# An antibody Fv against a bacterial coiled-coil protein

The target was a coiled coil domain-containing protein from Rhodobacterales, possibly a single domain of it: MDNKQAYQEKLEAKLDEWHADIDKLRAKAEGAQADAKLTYEKNLKDLKEHRDKLEKELEKLRDTQTAAWHDIKRGADEAWDSMSKAMKDAYKRFT

The starting binder was an antibody Fv: VH: QVQLVQSGAEVKKPGSSVKVSCKASGYTFSDHYMHWVRQAPGQGLEWIGYILLKRGVIEYNQKFKDKATITADESTNTAYMELSSLRSEDTAVYYCARLPFRSAYWGQGTLVTVSS VL: DIQMTQSPSTLSASVGDRVTITCSASSSVSRLHWYQQKPGKAPKLLIYTATNLASGVPARFSGSGSGTEFTLTISSLQPDDFATYYCHQDDFEPGTFGQGTKVEVK

This is the structural model for those sequences.
């Protein structure tokens, strides 16, 4: 029943993937015209903020010694969904 | 528990190649990046590159792009790094590592010595 | 590439001293980690994401800072703490390490 470690490993692996995805989007923005670069920089900053929010949820899971980790899991799931949506929307803007 | 066990030390001549192995256990090998990092004698740490099997991604530090070839075999949970056209400045300890943002696991290191 | 510059390069200290090591990044980074390395050993993670203590690391270690300036503090140096310390950013590829700070016996 207690799959906290497996959930943490899943979050960690996916955060690493999304970090690499953000860096690839940053590389694509390098070829953008000057007026588009400011918009891409704002979008990249927003993506990093979503990533940071999910990282904070992962920190909460790591620090908890309580049976209440399922409440923290709910917050992490919400941050995951928000990050996933932000990444999807960003791909549309950068392509 | 996560373990990374590397192949033993190597003594090589200039111009040859070497393939260092890193056998992983205690986690889902294909789900996590495996990094390679080197440390020349008396020097700091330099990132070489990584592999992520589940996405088929291999990335290199530009400095090592023509020197190192990173591969992995999921059936044996083993990552490999091959160094080609060895020169004396390639003498270093080479580490495999699962470098996370919150936990890190390192192999014991593999000393590669290149001398005539 | 993001350059990571540590200060000082070498630090002489006694058991019980408060030790402070700084790391300066050439551009703002949000993912900054600290490692300890002893001769002949692999690096050991101490602090991840600037401020978070890694599992099994003694509470005398702490990290602070953001943006371009980061600090590792050892509140009361112990004999086991004589080692070389590295900062590491992995916010931008390629991930880069500082040149290291050697903490040695005074």
């Amino acid at each position: 029943m207690d799959n906290k470690q497996a959930y943490q490993e899943k979050l960690e692996a996916k955060l690493d993937e999304w970090h690499a995805d953000i860096d690839k989007l940053r590389a694509k923005a390098e070829g953008a015209q000057a007026d588009a670069k400011l918009t891409y920089e704002k979008n990249l900053k927003d993506l990093k903020e979503h990533r940071d929010k999910l990282e904070k949820e992962l920190e909460k899971l790591r620090d908890t010694q309580t049976a209440a980790w399922h409440d923290i899991k709910r917050g992490a799931d919400e941050a995951w969904d928000s990050m996933s949506k932000a990444m999807k929307d960003a791909y549309k803007r950068f392509t | 528990q996560v373990q990374l066990v590397q192949s033993g030390a190597e003594v090589k001549k200039p111009g040859s190649s070497v393939k260092v192995s890193c056998k992983a256990s205690g986690y889902t090998f294909s789900d996590h990046y495996m990094h390679w990092v080197r440390q020349a004698p008396g020097q700091g740490l330099e990132w070489i590159g990584y592999i992520l099997l589940k996405r088929g991604v291999i990335e290199y530090n530009q400095k090592f792009k023509d020197k190192a070839t990173i591969t992995a075999d999921e059936s044996t949970n083993t990552a490999y790094m091959e160094l080609s056209s060895l020169r004396s400045e390639d003498t270093a300890v080479y580490y495999c590592a699962r470098l996370p943002f919150r936990s890190a696991y390192w192999g014991q290191g593999t000393l590669v010595t290149v001398s005539s | 590439d993001i350059q990571m510059t540590q200060s000082p390069s070498t630090l002489s200290a006694s058991v019980g001293d408060r030790v402070t090591i700084t790391c300066s990044a050439s551009s703002s980074v949000s993912r900054l980690h600290w490692y300890q390395q002893k001769p002949g050993k692999a690096p050991k993670l101490l602090i991840y994401t600037a401020t978070n203590l890694a599992s099994g690391v003694p509470a005398r270690f702490s990290g602070s800072g953001s943006g371009t300036e980061f600090t590792l503090t050892i509140s009361s140096l112990q004999p086991d703490d004589f080692a070389t310390y590295y900062c590491h950013q992995d916010d931008f590829e390629p991930g880069t390490f500082g040149q290291g700070t050697k903490v040695e016996v005074k």

The site lay on two helical stretches of the target, Gln8 to Arg26 and Lys48 to Arg62. It was rich in acidic residues, interspersed with basic ones and a few hydrophobic side chains such as Leu15 and Leu58.

All structures and changes in binding came from computation, and none from measurement. Each step edited the working design, the best found so far, and was compared with it. Binder residues are marked VH or VL and numbered sequentially along each chain, without an antibody numbering scheme.

## CDR-L2 and CDR-H2

The first step put lysine in place of VL Asn52 and was superior by the score. The asparagine, in CDR-L2, had made no steady contact, whereas the lysine rested against target Glu59. No salt bridge appeared, but a long, positive side chain plausibly suited this acidic edge. The edit entered the working design.

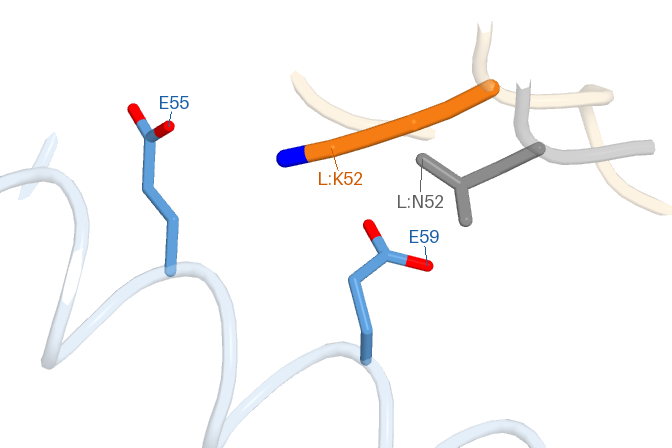
Lysine in place of VL Asn52 near Glu55 and Glu59, with the old side chain gray, the new one orange and target residues blue. Here and below, any dashes link polar atoms that lie close in one sampled model; the text follows the consensus of the predictions, so the two can differ.

Leucine in place of VH Lys54 was expected to reduce affinity greatly. The CDR-H2 lysine had lain against target Glu17 and formed a salt bridge with it. The variant could not be placed reliably on the target, but the likely cost was the charge pair, which leucine could not supply.

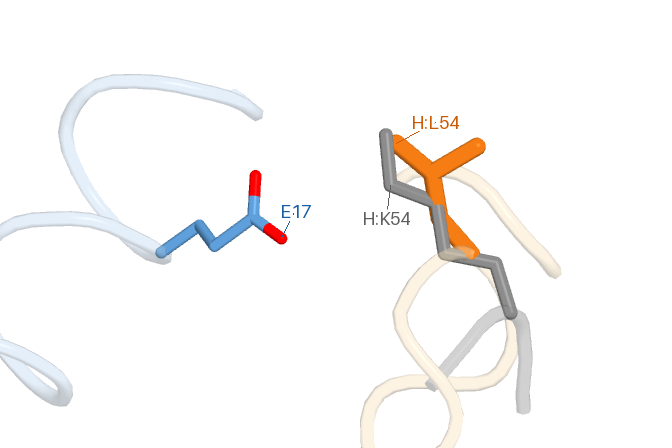
Leucine in place of VH Lys54, with target Glu17.

Next door, histidine in place of VH Arg55 was far inferior by the score. The arginine had packed against target Glu17 and bridged both Glu17 and Asp21. No dependable complex emerged with histidine, which, being shorter and mostly neutral, was probably unable to serve the two carboxylates.

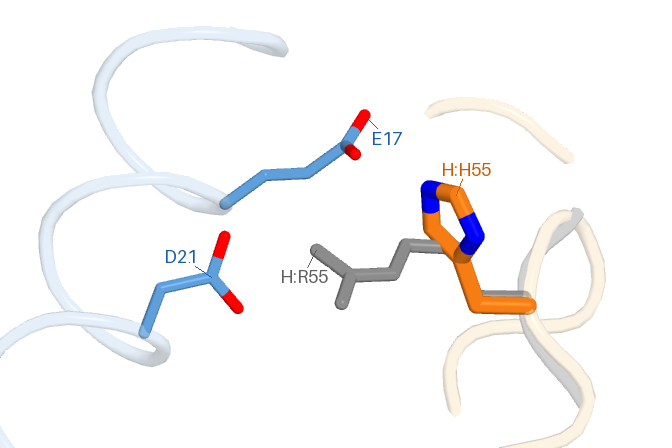
Histidine in place of VH Arg55, laid onto the earlier pose, with target Glu17 and Asp21.

## The surface from Glu9 to Lys24

With tyrosine in place of VL Arg31, a large reduction in affinity was expected. This CDR-L1 arginine had linked both target stretches, packing and hydrogen bonding with His19 while pairing with Glu55. The variant's binding mode was uncertain. A rigid, neutral ring presumably lacked the flexibility and charge for that double role.

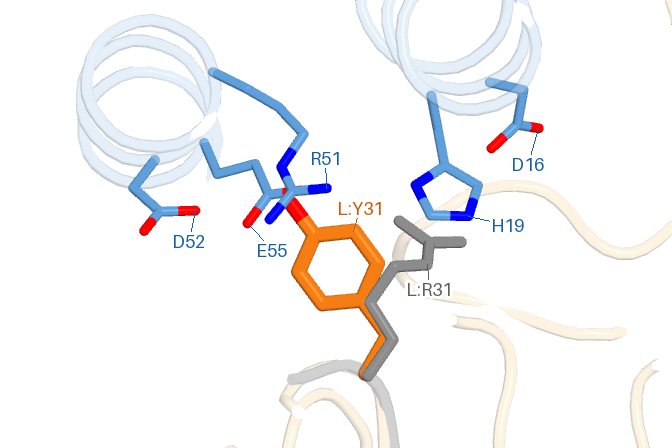
Tyrosine in place of VL Arg31, laid onto the earlier pose, near target Asp16, His19 and Glu55.

Phenylalanine in place of VH Tyr33 proved far inferior by the score. The CDR-H1 tyrosine had lain across target Asp16 and Glu17, and the variant gave no trustworthy arrangement. Only a hydroxyl had been removed, and since it had shown no hydrogen bond to the target, the contacts did not explain so large a loss.

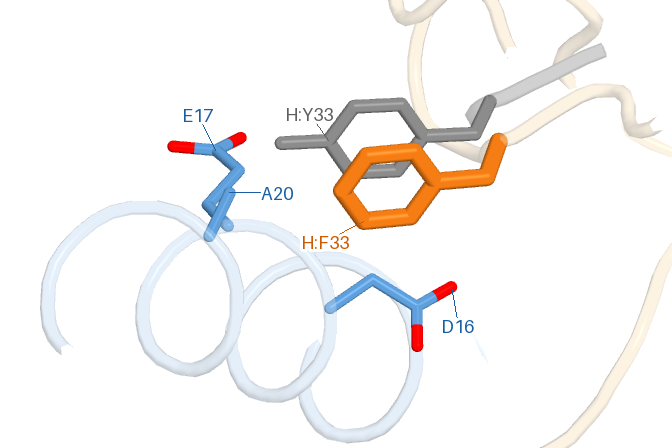
Phenylalanine in place of VH Tyr33, with target Asp16, Glu17 and Ala20.

Glycine in place of VH Arg98 was expected to reduce affinity sharply. From the base of CDR-H3, the arginine had formed salt bridges with target Glu9 and Glu12. The model no longer settled on a convincing complex, perhaps because glycine both removed the charge and loosened the loop.

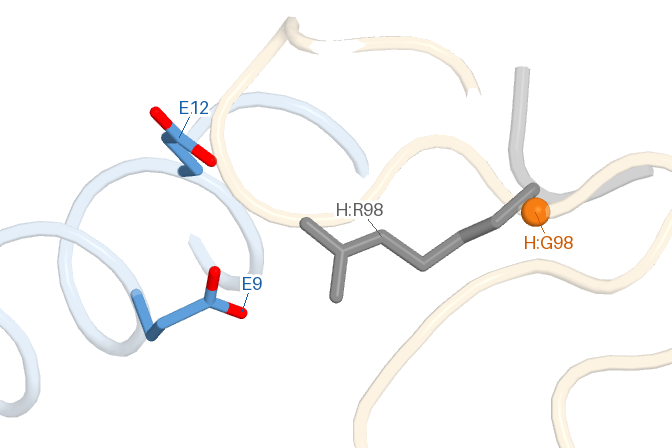
Glycine in place of VH Arg98, laid onto the earlier pose, with target Glu9 and Glu12.

Isoleucine in place of VH Val57 was, by the score, far inferior. The CDR-H2 valine had only grazed target Lys24, and the variant's placement was unreliable. So slight a contact offered no explanation for the effect of one extra carbon. The working design still carried VL Lys52 as its only edit.

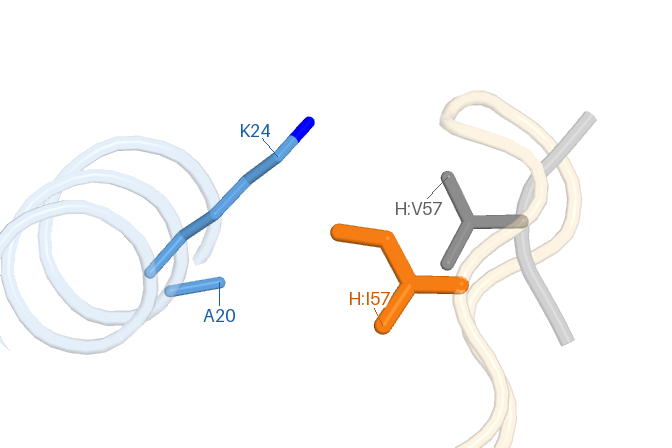
Isoleucine in place of VH Val57, with target Ala20 and Lys24.

## CDR-L3 and the neighboring CDR-H2

Tyrosine in place of VL Asp90 was expected to enhance affinity. Both residues made the same backbone hydrogen bond to target His19. The new contacts arose elsewhere, as VH Arg102 gained hydrogen bonds to target Gln8 and the backbone of Leu58. The benefit may have been indirect, through loop packing or reduced negative charge near an acidic target. The edit was carried forward.

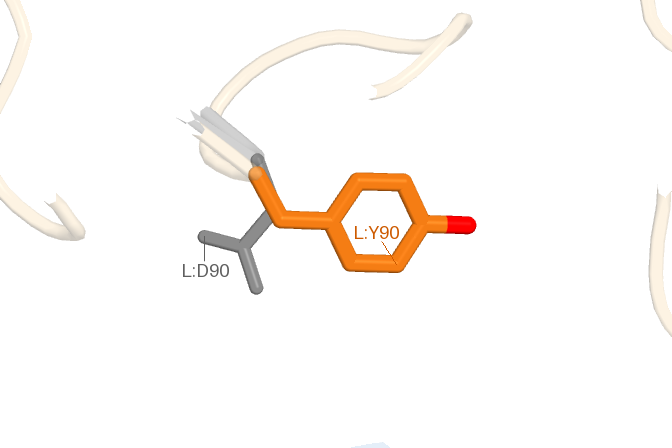
Tyrosine in place of VL Asp90, with no target residue close enough to be drawn.

Lysine in place of VL Glu93 came out far inferior by the score. The CDR-L3 glutamate had made a backbone hydrogen bond to target Asp23 despite their like charges, while the lysine only brushed Asp23 and Arg26. VL Lys52 picked up contact with target Glu59, but three contacts vanished: VH Tyr33 with target Glu17, VH Glu59 with target Lys24, and VH Arg102 with target Gln8. Any relief of repulsion seemed outweighed by this wider disturbance.

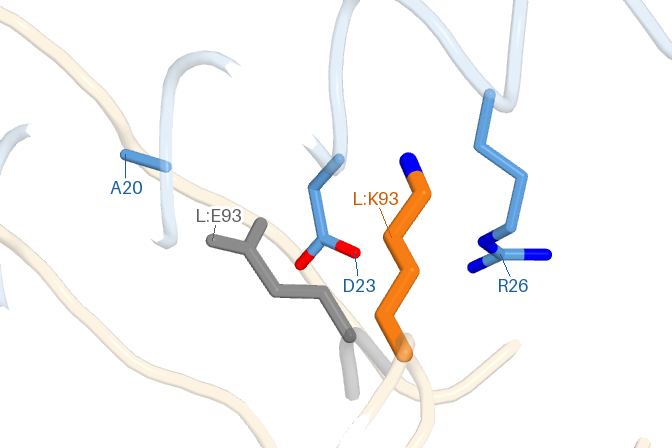
Lysine in place of VL Glu93, with target Ala20, Asp23 and Arg26.

Glycine in place of VH Tyr50 was about level by the score. The CDR-H2 tyrosine had lightly touched target Ala20 and Lys24, and glycine made no steady contact. The binder shifted, with CDR-H1 gaining contacts to target Glu12, Ala13 and Asp16, while a hydrogen bond to Glu9 and some packing on Glu17 were lost. These changes apparently balanced, and the tyrosine stayed.

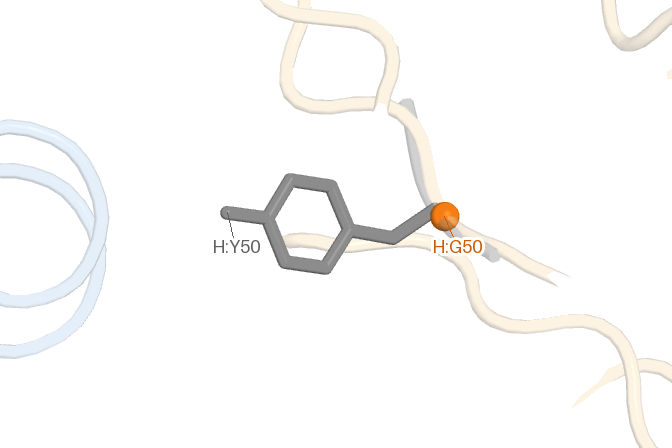
Glycine in place of VH Tyr50, with the old binder laid onto the new pose.

## CDR-H3 and the loops around it

One step combined arginine in place of VH Lys54 with asparagine in place of VH Phe101, and it was expected to reduce affinity greatly. The arginine kept the salt bridge to target Glu17 but came near the positive Lys14. The CDR-H3 phenylalanine had packed against target Glu55 and Leu58, whereas asparagine merely skimmed Glu12 and Asp16. Hydrogen bonds to target Gln8 and Asp23 also disappeared. Lost aromatic packing was a plausible cause, although neither edit was isolated.

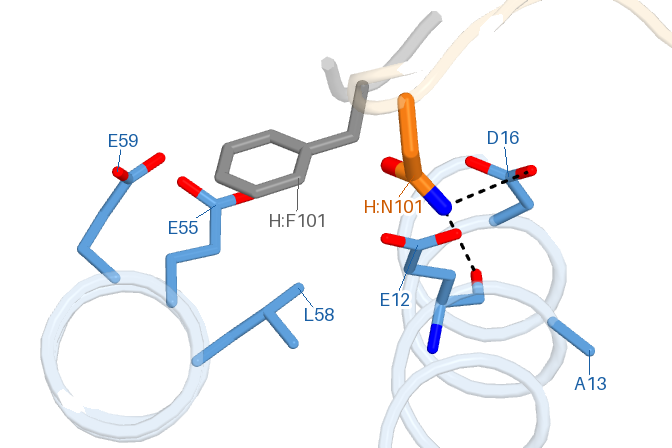
Asparagine in place of VH Phe101, with target Glu12, Asp16, Glu55 and Leu58.

Leucine in place of VH Arg55 was far inferior by the score. It could not reproduce the arginine's salt bridges to target Glu17 and Asp21, and no credible complex was found. Together with the histidine result, this suggested a need for a long, positive side chain here.

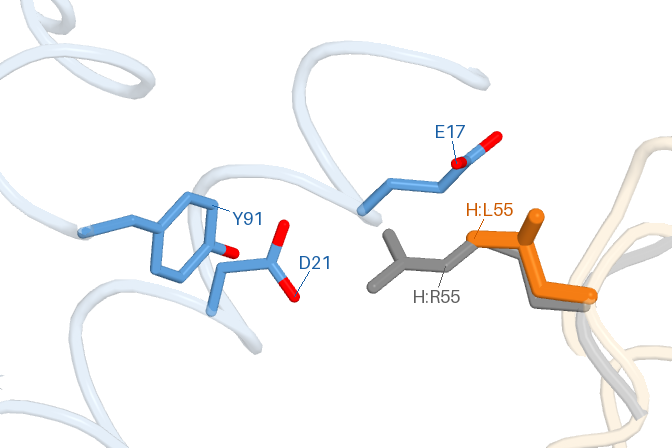
Leucine in place of VH Arg55, laid onto the earlier pose, with target Glu17, Asp21 and Tyr91.

Glycine in place of VH Pro100, together with tyrosine in place of VL Phe92, was superior by the score. The glycine, like the proline, only grazed target Asp16, and the tyrosine lay against target Arg26 as the phenylalanine had. Elsewhere VH Arg55 drew close to the like-charged target Lys14. These contacts did not explain the gain, and neither edit could be credited alone. Both joined the working design.

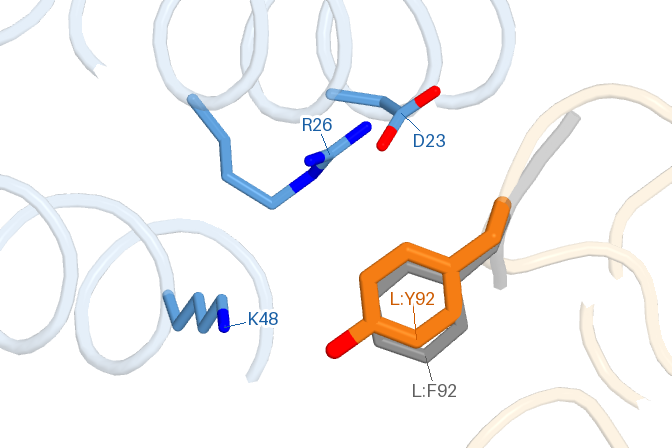
Tyrosine in place of VL Phe92, with target Asp23, Arg26 and Lys48.

Affinity was expected to be reduced by lysine in place of VH Tyr33 combined with arginine in place of VH Gly100. The lysine kept contact with target Asp16 but exchanged Glu17 for His19 and Ala20. The arginine reached beyond glycine's light touch on Asp16 to bridge target Glu9 and Glu12. Meanwhile VH Arg98 lost its bridge to Glu9, VH Glu59 its bridge to target Lys24, and VH Phe101 its backbone hydrogen bond to Asp16. Across the pair, new contacts seemed to displace existing ones.

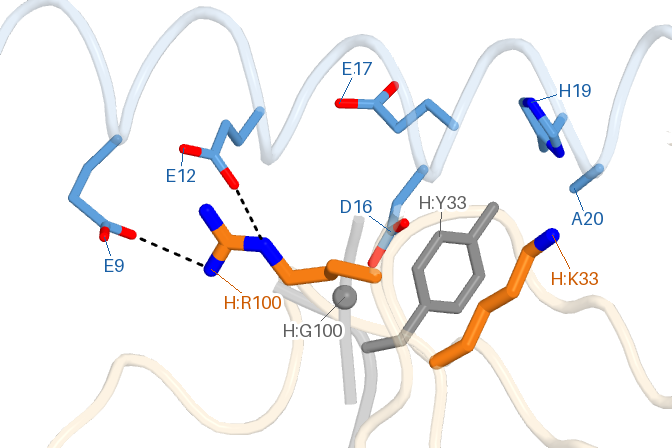
Lysine in place of VH Tyr33 and arginine in place of VH Gly100, with target Glu9, Glu12, Asp16 and Glu17.

Alanine in place of VH Tyr33 was inferior by the score. A backbone hydrogen bond to target Asp16 replaced the ring's packing on Asp16 and Glu17. VL Ser30 gained hydrogen bonds to target Arg51 and Asp52, but Asp16 lost its links to VH Phe101 and VL Arg31. Tyrosine appeared to fit this spot particularly well, though why phenylalanine had fared worse than alanine, in an earlier working design, remained unclear.

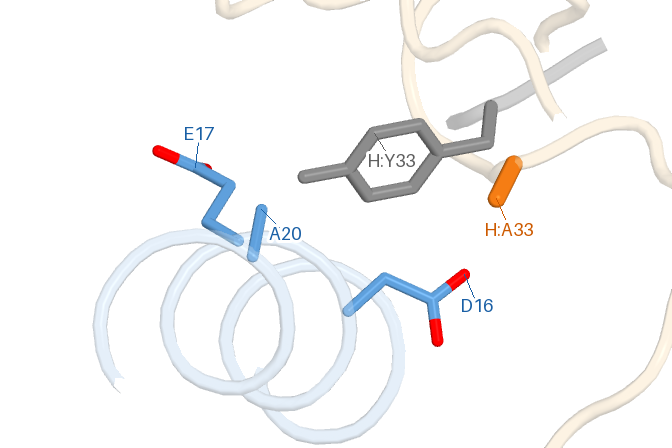
Alanine in place of VH Tyr33, with target Asp16, Glu17 and Ala20.

Serine in place of VH Gly100, paired with methionine in place of VL Tyr48, was expected to reduce affinity. Unlike the glycine, the serine packed and hydrogen bonded with target Glu12. The framework tyrosine, however, had rested on target Glu59 and hydrogen bonded to both Glu59 and Arg62, while methionine scarcely reached Arg62. CDR-H3 also lost contacts with target Asp16, Leu58 and Glu59. These losses probably outweighed the gains, though the two edits could not be separated.

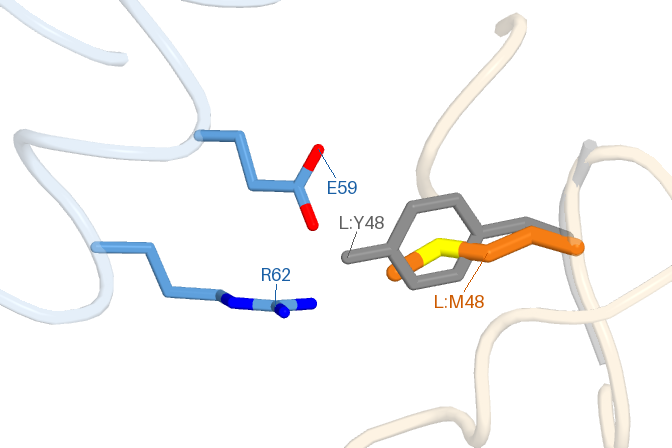
Methionine in place of VL Tyr48, with target Glu59 and Arg62.

## The VL periphery

Lysine in place of VL Glu93, tried again with VH Gly100 and VL Tyr92 now present, left the score essentially unchanged. This time the backbone hydrogen bond to target Asp23 survived, but no salt bridge formed. The two attempts suggested that the backbone contact mattered more than the charge, and that an edit's effect could depend on its surroundings. Glutamate was retained.

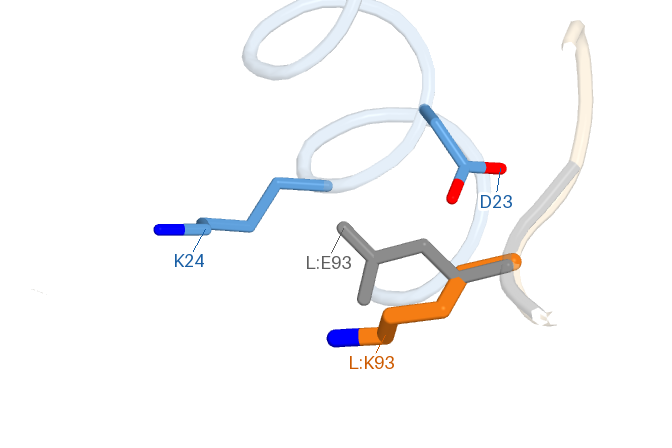
Lysine in place of VL Glu93, with target Asp23 and Lys24.

Serine in place of VL Thr51 was expected to leave affinity about the same. Neither residue at this CDR-L2 position held a steady contact with the target, so the missing methyl group presumably mattered little. The threonine remained.

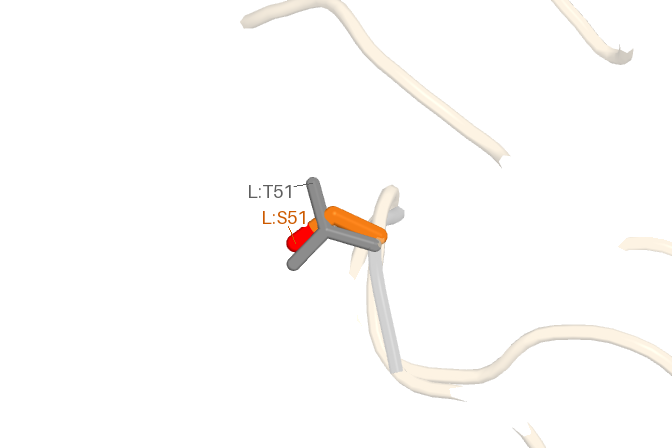
Serine in place of VL Thr51, with no target residue close enough to be drawn.

## The interface as a whole

The best design carried VH Gly100 and VL Lys52, Tyr90 and Tyr92. It was far superior to the start by the score, and its interface was predicted with confidence.

Its sequence was: VH: QVQLVQSGAEVKKPGSSVKVSCKASGYTFSDHYMHWVRQAPGQGLEWIGYILLKRGVIEYNQKFKDKATITADESTNTAYMELSSLRSEDTAVYYCARLGFRSAYWGQGTLVTVSS VL: DIQMTQSPSTLSASVGDRVTITCSASSSVSRLHWYQQKPGKAPKLLIYTATKLASGVPARFSGSGSGTEFTLTISSLQPDDFATYYCHQYDYEPGTFGQGTKVEVK

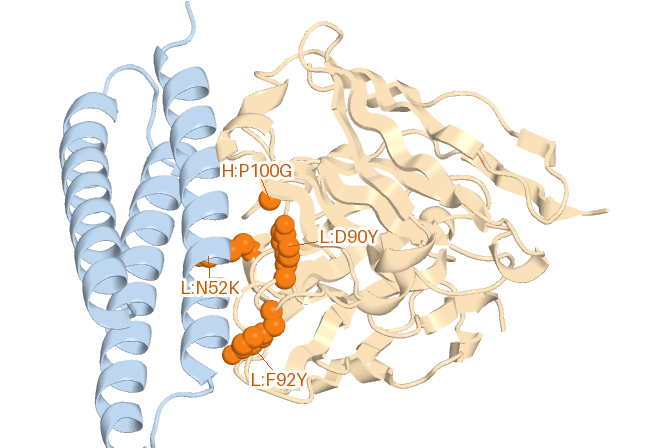
The final complex, with the target pale blue, the binder pale orange and the side chains that differ from the start as orange spheres.

The predictions favored long, positive side chains facing the target's carboxylates: VH Lys54 and Arg55 at Glu17 and Asp21, VH Arg98 at Glu9, and VL Arg31 at Asp16 and His19. VH Arg102 added bridges to target Glu12 and Glu59, though it was never edited.

Aromatic side chains supplied much of the modelled packing. Tyrosine was preferred at VH position 33, over target Asp16 and Glu17. VH Phe101 covered target Leu15 and Leu58, VL Tyr48 engaged target Glu59 and Arg62, and VL Tyr92 lay against target Arg26, although these three were tested only in paired edits. CDR-L3 also held target His19 and Asp23 through backbone hydrogen bonds.

The predictions argued against neutralizing the basic anchors, removing the contacting rings, or adding charge pairs at the expense of existing ones. They also warned against assuming that conservative edits, as at VH Tyr33 and Val57, were harmless. They favored keeping the charged and aromatic core intact while adjusting the positions around it.